Side-chain replacements in a nanobody against a bacterial tetratricopeptide repeat protein

Target, a bacterial tetratricopeptide repeat protein: MAGQMDEAIKLYQQSIEIFPTAEAHTFLGWAYSFKGRLEDAIAECQKAIEVDPDFGNPYNDIGAYLIELGQYDEALPWLEQATQAKRYDAYFYAHYNMGRVWEQKGNWMRALSCYQEAYRLNPDYTLAERAMIRVRAKLN

Starting nanobody, numbered sequentially: EVQLVESGGGLVQAGGSLGLSCSASGLTLSNRAMGWYRQAPGKQREFVARIFPGGITDYADTVKGRFTISRDNAKNTVYLQMNSLKPEDTAVYYCSSQPSRFLEYWGQGTLVTVSS

A model of the two together, with the target as the first chain:
Amino acid sequence: MAGQMDEAIKLYQQSIEIFPTAEAHTFLGWAYSFKGRLEDAIAECQKAIEVDPDFGNPYNDIGAYLIELGQYDEALPWLEQATQAKRYDAYFYAHYNMGRVWEQKGNWMRALSCYQEAYRLNPDYTLAERAMIRVRAKLN
Amino acid sequence: EVQLVESGGGLVQAGGSLGLSCSASGLTLSNRAMGWYRQAPGKQREFVARIFPGGITDYADTVKGRFTISRDNAKNTVYLQMNSLKPEDTAVYYCSSQPSRFLEYWGQGTLVTVSS
């Protein structure tokens, strides 16, 4: 465990000093998140967005980190931006996370809508399917 | 559909070498972390190696200097070259893909057995 992420953090910091990319900032954020440093992870995602506002990954990641911190209201706008990003390939996961926010807030209809969209975009994502079943039970 | 298919496992003598491959479909290597994990009987799955976008690598201390992770983006394939193998390296080796934090895909695994 010790040093598992320390090498990656150092190398991404060095890469960023030479030539910052949205990807490098995003994956530096991942490294911080593996160490439980969620606020540092969010800060790096914000820097990634400054470098390339079209890159979707950091928007979703900020939302996911805020959910882990219990800050659901703050997570939702970031997740909405991830669903609209021009360069992203996991839109289903942003919708799933939005569903988690609405479910936590007790808005079953919006939660269901988000989970349905996640499932439509990726039918292999069984967590979305299970979430749809769970939320539908609350609406009956 | 995302699929990860490992190959190259088998029986090898201690001190020997073995190369594993992970063929990916339904994904792009350049926008995600790729990795190798392993699980010995009766033990928890443990991290072995990871390659980030841009080619930055990370290794478990137990394999550092003996194992090398690499990738070929054109072939959508990730490799693990394992040298100086020990009986303790015996495990099922899994390829992983992580397109987002907290979202992870796994292969079915390939068995590596290192005999004394």
């Amino acid at each position: 465990m010790a040093g598992q992420m320390d090498e990656a953090i150092k190398l991404y910091q060095q890469s960023i000093e030479i030539f910052p990319t949205a990807e490098a900032h995003t994956f530096l954020g991942w490294a911080y998140s593996f160490k439980g440093r969620l606020e540092d992870a969010i800060a790096e995602c914000q820097k990634a967005i400054e470098v390339d506002p079209d890159f979707g990954n950091p928007y979703n990641d900020i939302g996911a980190y805020l959910i882990e911190l219990g800050q659901y209201d703050e997570a939702l706008p970031w997740l909405e931006q991830a669903t609209q990003a021009k360069r992203y390939d996991a839109y289903f996961y942003a919708h799933y996370n939005m569903g988690r926010v609405w479910e936590q807030k007790g808005n079953w209809m919006r939660a269901l809508s988000c989970y349905q969209e996640a499932y439509r975009l990726n039918p292999d994502y069984t967590l979305a399917e299970r979430a749809m079943i769970r939320v539908r039970a609350k609406l009956n | 559909e995302v699929q990860l298919v490992e190959s190259g496992g088998g029986l090898v003598q201690a001190g020997g070498s073995l190369g594993l491959s992970c063929s990916a479909s339904g994904l792009t290597l350049s926008n995600r972390a790729m990795g190798w994990y392993r699980q010995a009987p009766g033990k928890q799955r443990e991290f072995v190696a990871r390659i980030f976008p841009g080619g930055i690598t990370d290794y478990a201390d137990t394999v550092k200097g003996r194992f090398t992770i690499s990738r070929d983006n054109a072939k959508n394939t990730v490799y693990l070259q394992m040298n100086s193998l020990k009986p303790e390296d015996t495990a099922v080796y899994y390829c992983s893909s992580q397109p987002s934090r907290f979202l992870e895909y796994w292969g079915q695994g390939t068995l590596v057995t290192v005999s004394s």

Every structure and binding effect here is a computed prediction, not a measurement.

Round 1. Carrying R50→G, the binder is predicted to bind worse than the baseline, which for now is the starting design. R50, in CDR2, only grazes target M5, and the variant has no reliable pose. So faint a contact doesn't explain the drop, though glycine may loosen the binder's backbone. R50 stays.

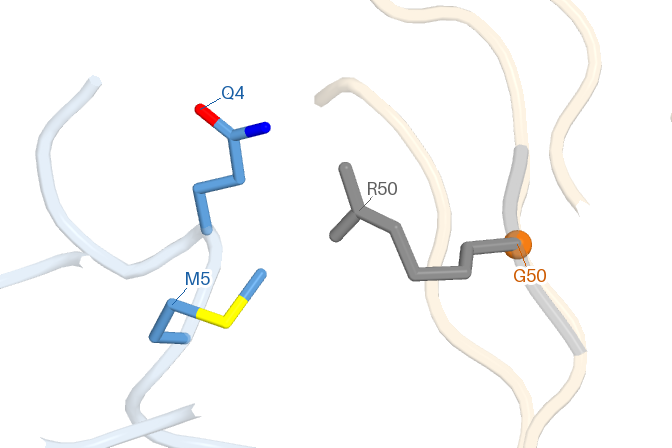
R50→G laid onto the earlier pose near target Q4 and M5, with the old side chain gray, the new one orange and target residues blue. In every panel, a dashed line is a polar contact in that particular model; the description keeps to bonds found in a majority of the models.

Round 2. The paired A33→M and P53→R replacements are predicted to compromise affinity severely. In CDR1, A33 rests against target W30, while P53 in CDR2 lies on target F27 and makes a backbone hydrogen bond to target Y12. The variant can't be placed confidently. Longer side chains may crowd these aromatics, but this round can't apportion the blame, and neither is kept.

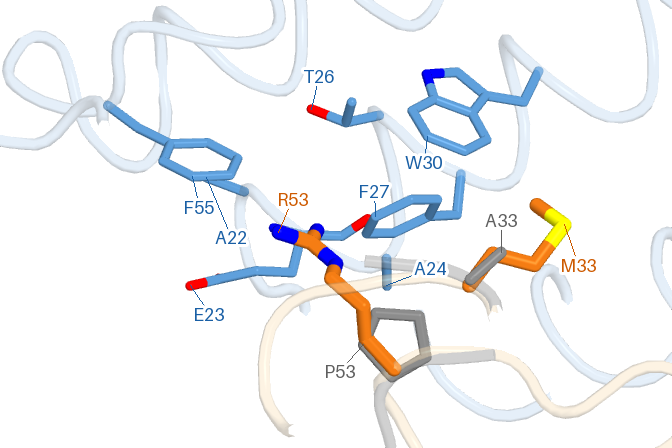
A33→M and P53→R laid onto the earlier pose near target E23, F27 and W30.

Round 3. I56→L is likely detrimental to binding relative to the baseline. I56, in CDR2, packs against helical target residues L11 and Y12. Leucine is just as greasy but branches farther from the backbone, so it may fit this spot less well, though there is no dependable pose to check. I56 stays.

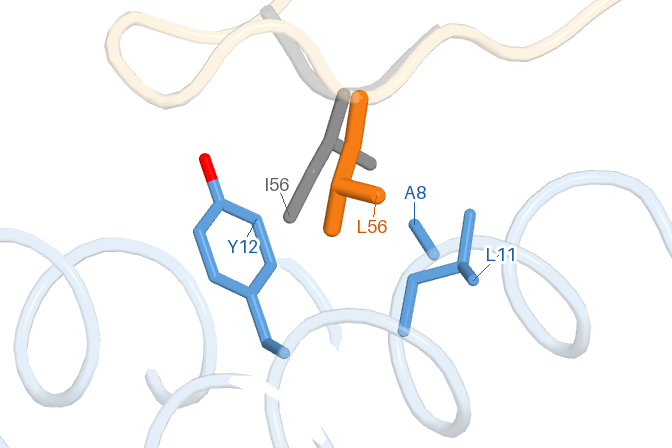
I56→L laid onto the earlier pose beside target A8, L11 and Y12.

Round 4. With F52→I, the binder is expected to bind far worse than the baseline. The CDR2 ring of F52 leans on target Y12, and the variant finds no convincing pose. Isoleucine's branch next to the backbone may be the wrong shape here. It is dropped.

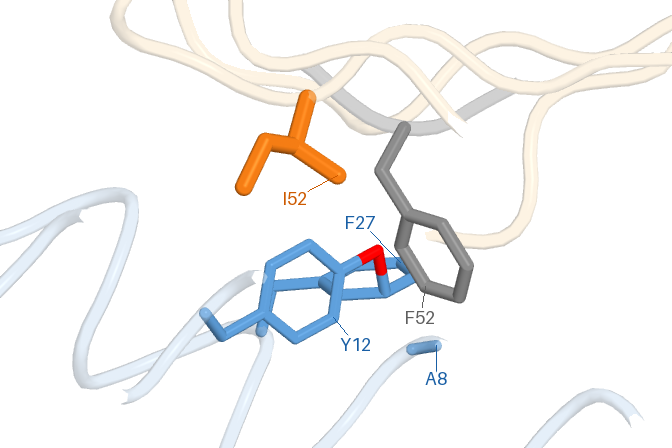
F52→I near target A8, Y12 and F27.

Round 5. The I56→W replacement leaves predicted affinity about where it was. Tryptophan trades target L11 and Y12 for M5 and A8 on the same helix. Meanwhile, binder P53 loses its hydrogen bond to target Y12, and binder R101 loses its bond to target S33 and its packing on Y65. The new hydrophobic contacts may just offset those losses, and the baseline stands.

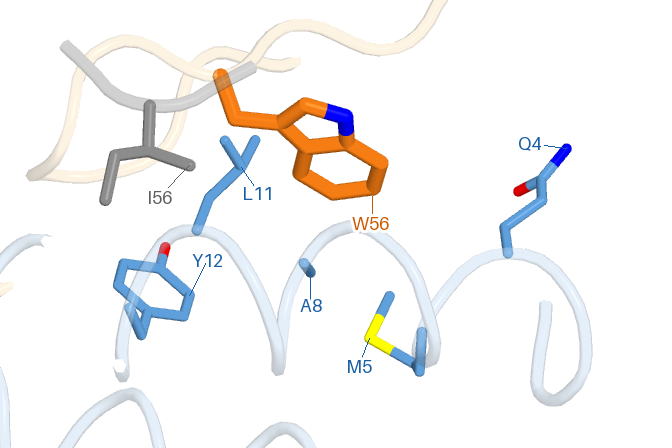
I56→W among target M5, A8, L11 and Y12.

Round 6. R32→S is likely beneficial for binding. R32, in CDR1, forms a salt bridge with target D89, whereas serine makes no lasting contact. However, binder F52 now reaches target W30. Surface salt bridges often contribute little, and removing the long cation may let the neighbouring loop settle onto the aromatics. This becomes the baseline.

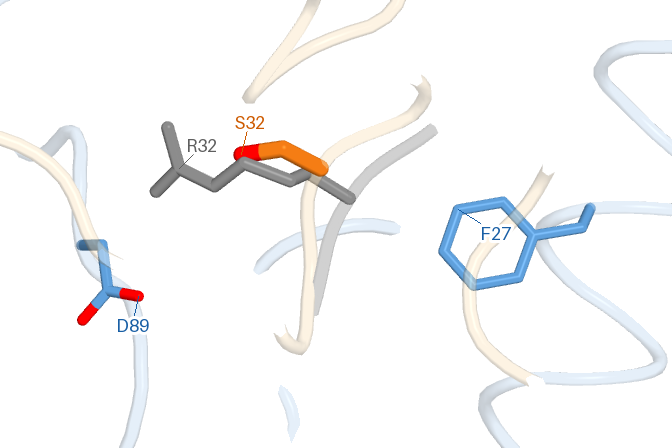
R32→S with target F27 and D89.

Round 7. Carrying P53→Y, the binder is predicted to bind far worse than the baseline. Proline sits on target F27, and the tyrosine variant yields no trustworthy pose. Proline's compact ring also restrains the backbone, a job tyrosine probably can't take over. P53 stays.

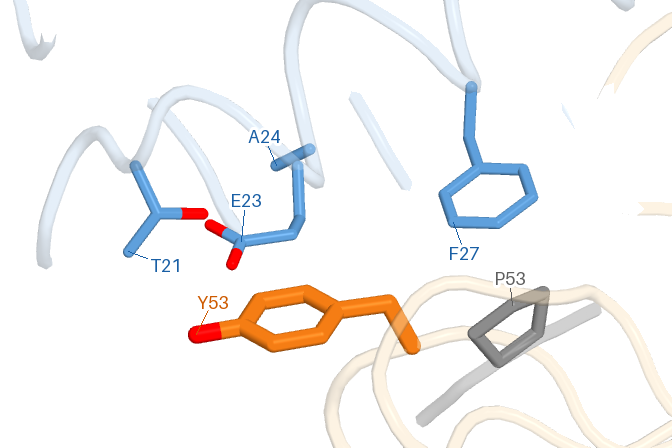
P53→Y near target E23, A24 and F27.

Round 8. The D58→L replacement spares affinity in the prediction, although the pose shifts. This CDR2 position moves from target Q4 and M5 to Q4 and E7. Binder R50 leaves target F34, touching M1 and hydrogen-bonding to Q4 instead, and binder E1 picks up target T126. Binder F52 comes off target Y12, and binder S100 loses its hydrogen bond to target N60. The exchanges apparently cancel, and D58 stays.

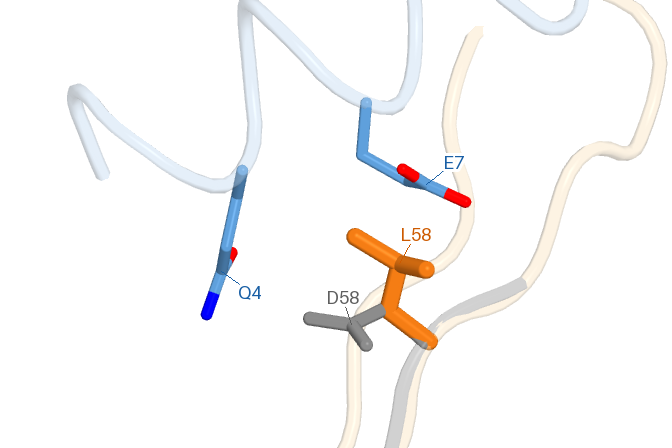
D58→L beside target Q4 and E7, with the old binder laid onto the new pose.

Round 9. P53→R on its own is likely very detrimental to binding. Proline's contact with target F27 gives way to a complex with no reliable pose. A long, flexible cation seems a poor substitute on this aromatic surface. It could account for round 2 by itself, though that doesn't clear A33→M. The baseline is unchanged.

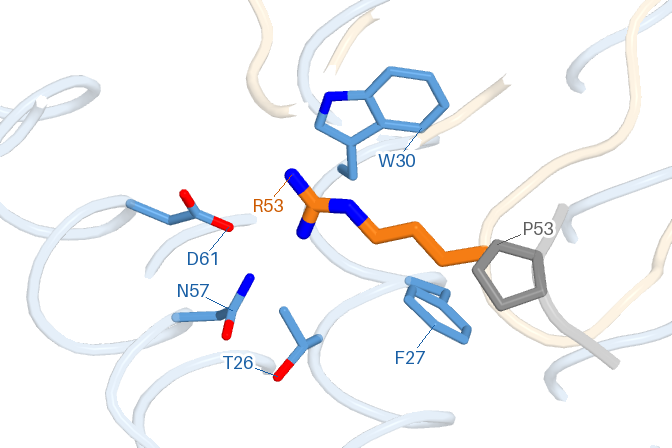
P53→R near target F27, W30, N57 and D61.

Round 10. With F52→L and Q98→M together, the binder is expected to bind better than the baseline. F52 touches target Y12, F27 and W30, while leucine keeps only Y12, and binder P53 gains W30. In CDR3, methionine retains glutamine's contact with target W30 and adds F34. A flexible nonpolar chain plausibly suits those rings better than an amide, but neither replacement is tested alone. Both enter the baseline.

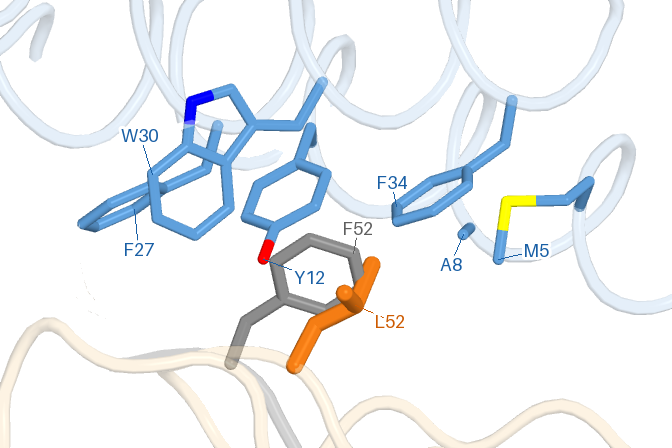
F52→L among target Y12, F27, W30 and F34.

Round 11. The R50→Y and L103→Y replacements together sharply compromise predicted affinity. In the baseline, R50 lies against target F34, and L103 in CDR3 nestles against target F92, Y93 and Y125. The variant has no credible pose. Either rigid ring could be hard to accommodate, and both are discarded.

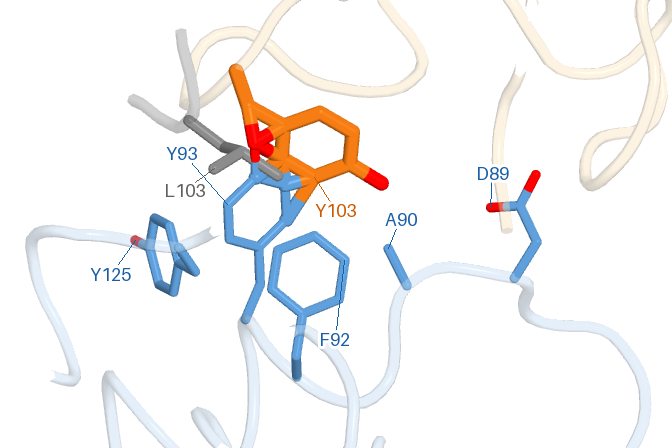
L103→Y near target F92, Y93 and Y125.

Round 12. P53→Y, now on the updated baseline, is likely detrimental to binding. Tyrosine keeps the backbone bond to target Y12 and the contact with F27, giving up W30 while packing on Y12, E23 and A24. Binder P99 also gains a backbone bond to target N57. The penalty is milder than in round 7, but the new contacts don't seem to make up for proline's fit or rigidity. P53 stays.

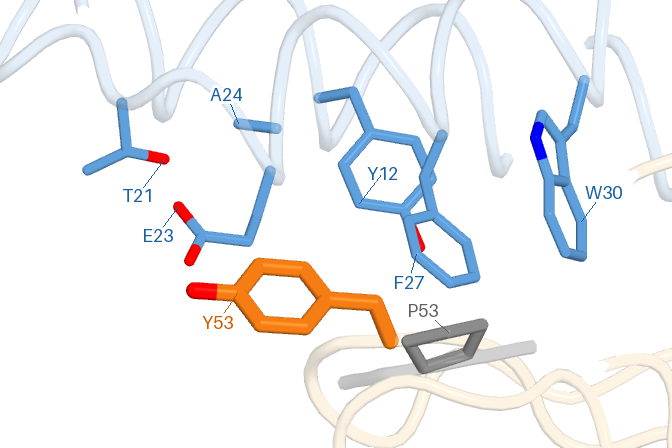
P53→Y among target Y12, E23, A24, F27 and W30.

Round 13. Carrying S32→K, the binder is predicted to bind far worse than the baseline. Serine just brushes target W30. Lysine forms a salt bridge with target E23 but also approaches the like charge of target R87, and binder M98 loses target F34. As in round 6, a long cation here seems to cost more in packing than its salt bridge returns. S32 stays.

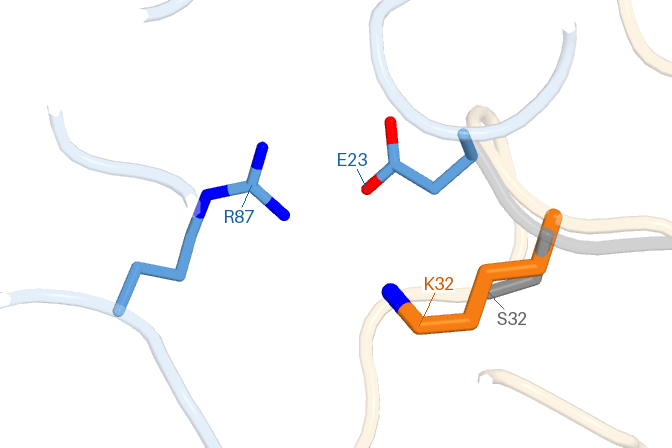
S32→K with target E23 and R87, the old binder laid onto the new pose.

Round 14. The L52→F and P53→Y replacements together lower predicted affinity. Phenylalanine keeps target Y12 and adds M5. Tyrosine holds the backbone bond to target Y12 and the contact with F27, but swaps W30 for E23. The result resembles P53→Y alone, so it says little against F52. Neither is kept.

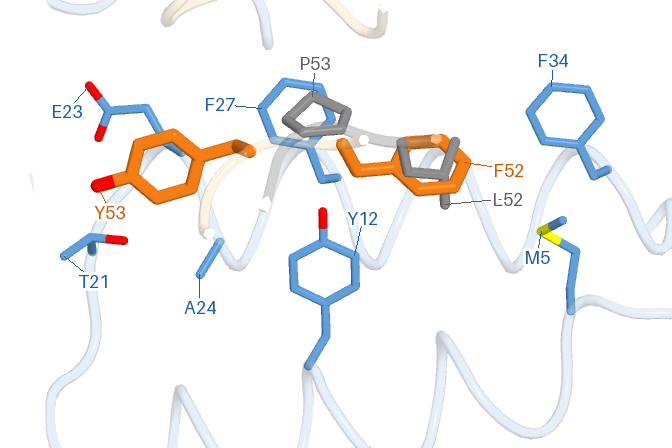
L52→F and P53→Y near target M5, Y12, E23 and F27.

Round 15. L103→F is likely very detrimental to binding. Phenylalanine touches the same target residues as leucine, F92, Y93 and Y125, and binder Y105 even gains a hydrogen bond to target N122. The contacts don't explain the loss. Together with round 11, it suggests this site dislikes a ring, and L103 stays.

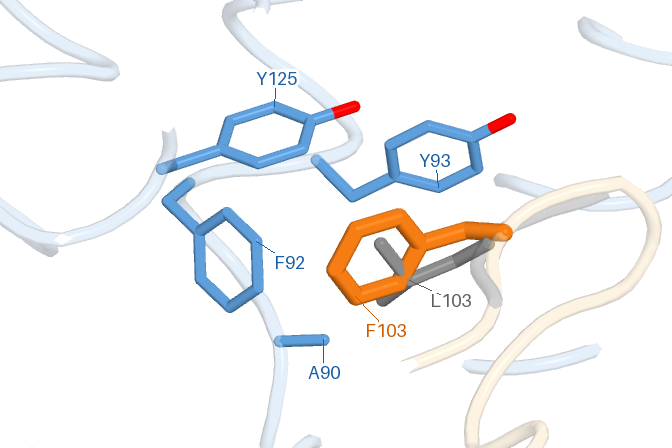
L103→F against target F92, Y93 and Y125.

Round 16. With L52→S and F102→L, the binder is expected to bind far worse than the baseline. L52 packs against target Y12, while F102 in CDR3 covers target A64, Y65 and E68 and bonds to Y93 through its backbone. No dependable pose emerges. Both replacements remove hydrophobic surface, so either could be responsible, and both are dropped.

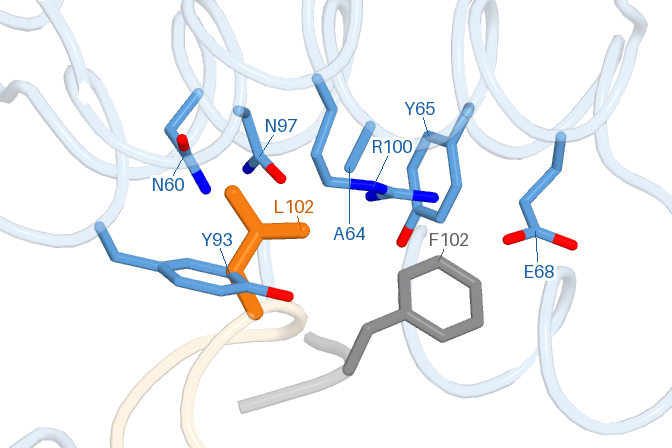
F102→L laid onto the earlier pose near target A64, Y65, E68 and Y93.

Round 17. The R101→V replacement boosts predicted affinity. R101, in CDR3, stretches across target W30, F34 and Y65 and hydrogen-bonds to S33. Valine keeps W30 and Y65, gives up S33 and F34, and adds packing on D61 and a backbone bond to Y93. Binder L52 now reaches target F34. A compact hydrophobe may let the loop seat more closely without burying a charge, and it is kept.

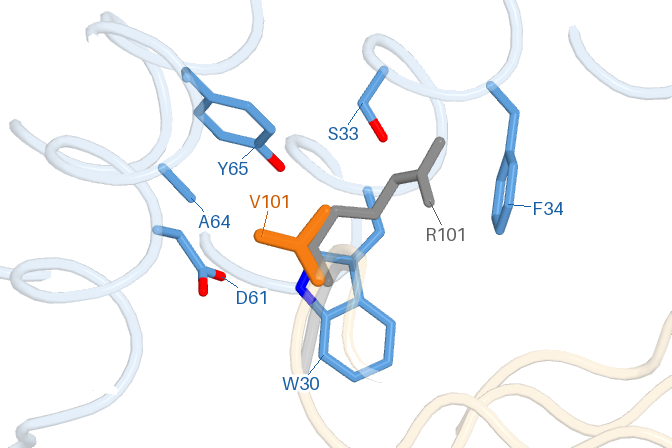
R101→V among target W30, S33, F34, D61 and Y65.

The best design overall carries R32→S, F52→L, Q98→M and R101→V. It is predicted to bind far better than the start, with moderate confidence in the modelled interface.

Final nanobody: EVQLVESGGGLVQAGGSLGLSCSASGLTLSNSAMGWYRQAPGKQREFVARILPGGITDYADTVKGRFTISRDNAKNTVYLQMNSLKPEDTAVYYCSSMPSVFLEYWGQGTLVTVSS

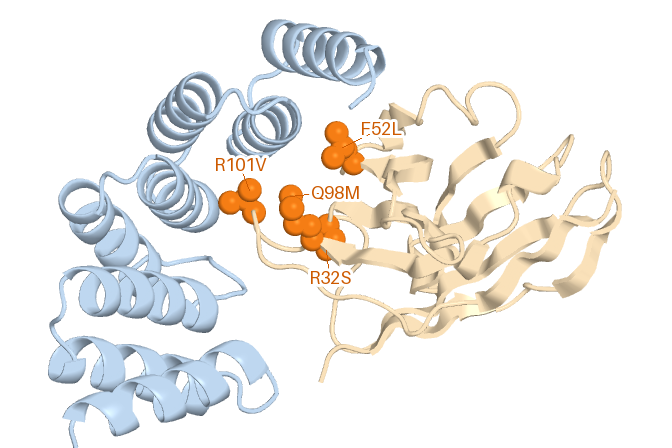
The final complex, with the target pale blue, the binder pale orange and the side chains that differ from the start as orange spheres.

For this target, the predictions favor well-fitted nonpolar side chains on its aromatic helical surface. In CDR2, binder L52, P53 and I56 cover target Y12 and its surroundings, with proline clearly preferred at 53. Binder A33, M98 and V101 gather around target W30, and R50, L52 and M98 meet target F34. Farther along CDR3, binder F102 covers target A64, Y65 and E68, and L103 lies on target Y93 and Y125. The backbone of binder positions 101 to 103 hydrogen-bonds to target Y93.

The predictions also favor a small residue at binder position 32, and they tolerate leucine at 58 or tryptophan at 56 without gain. They argue against long cations at 32, 53 and 101, aromatic rings at 53 and 103, and glycine at 50. Swapping one hydrophobe for another is no guarantee either, since isoleucine at 52 and leucine at 56 both lower predicted affinity.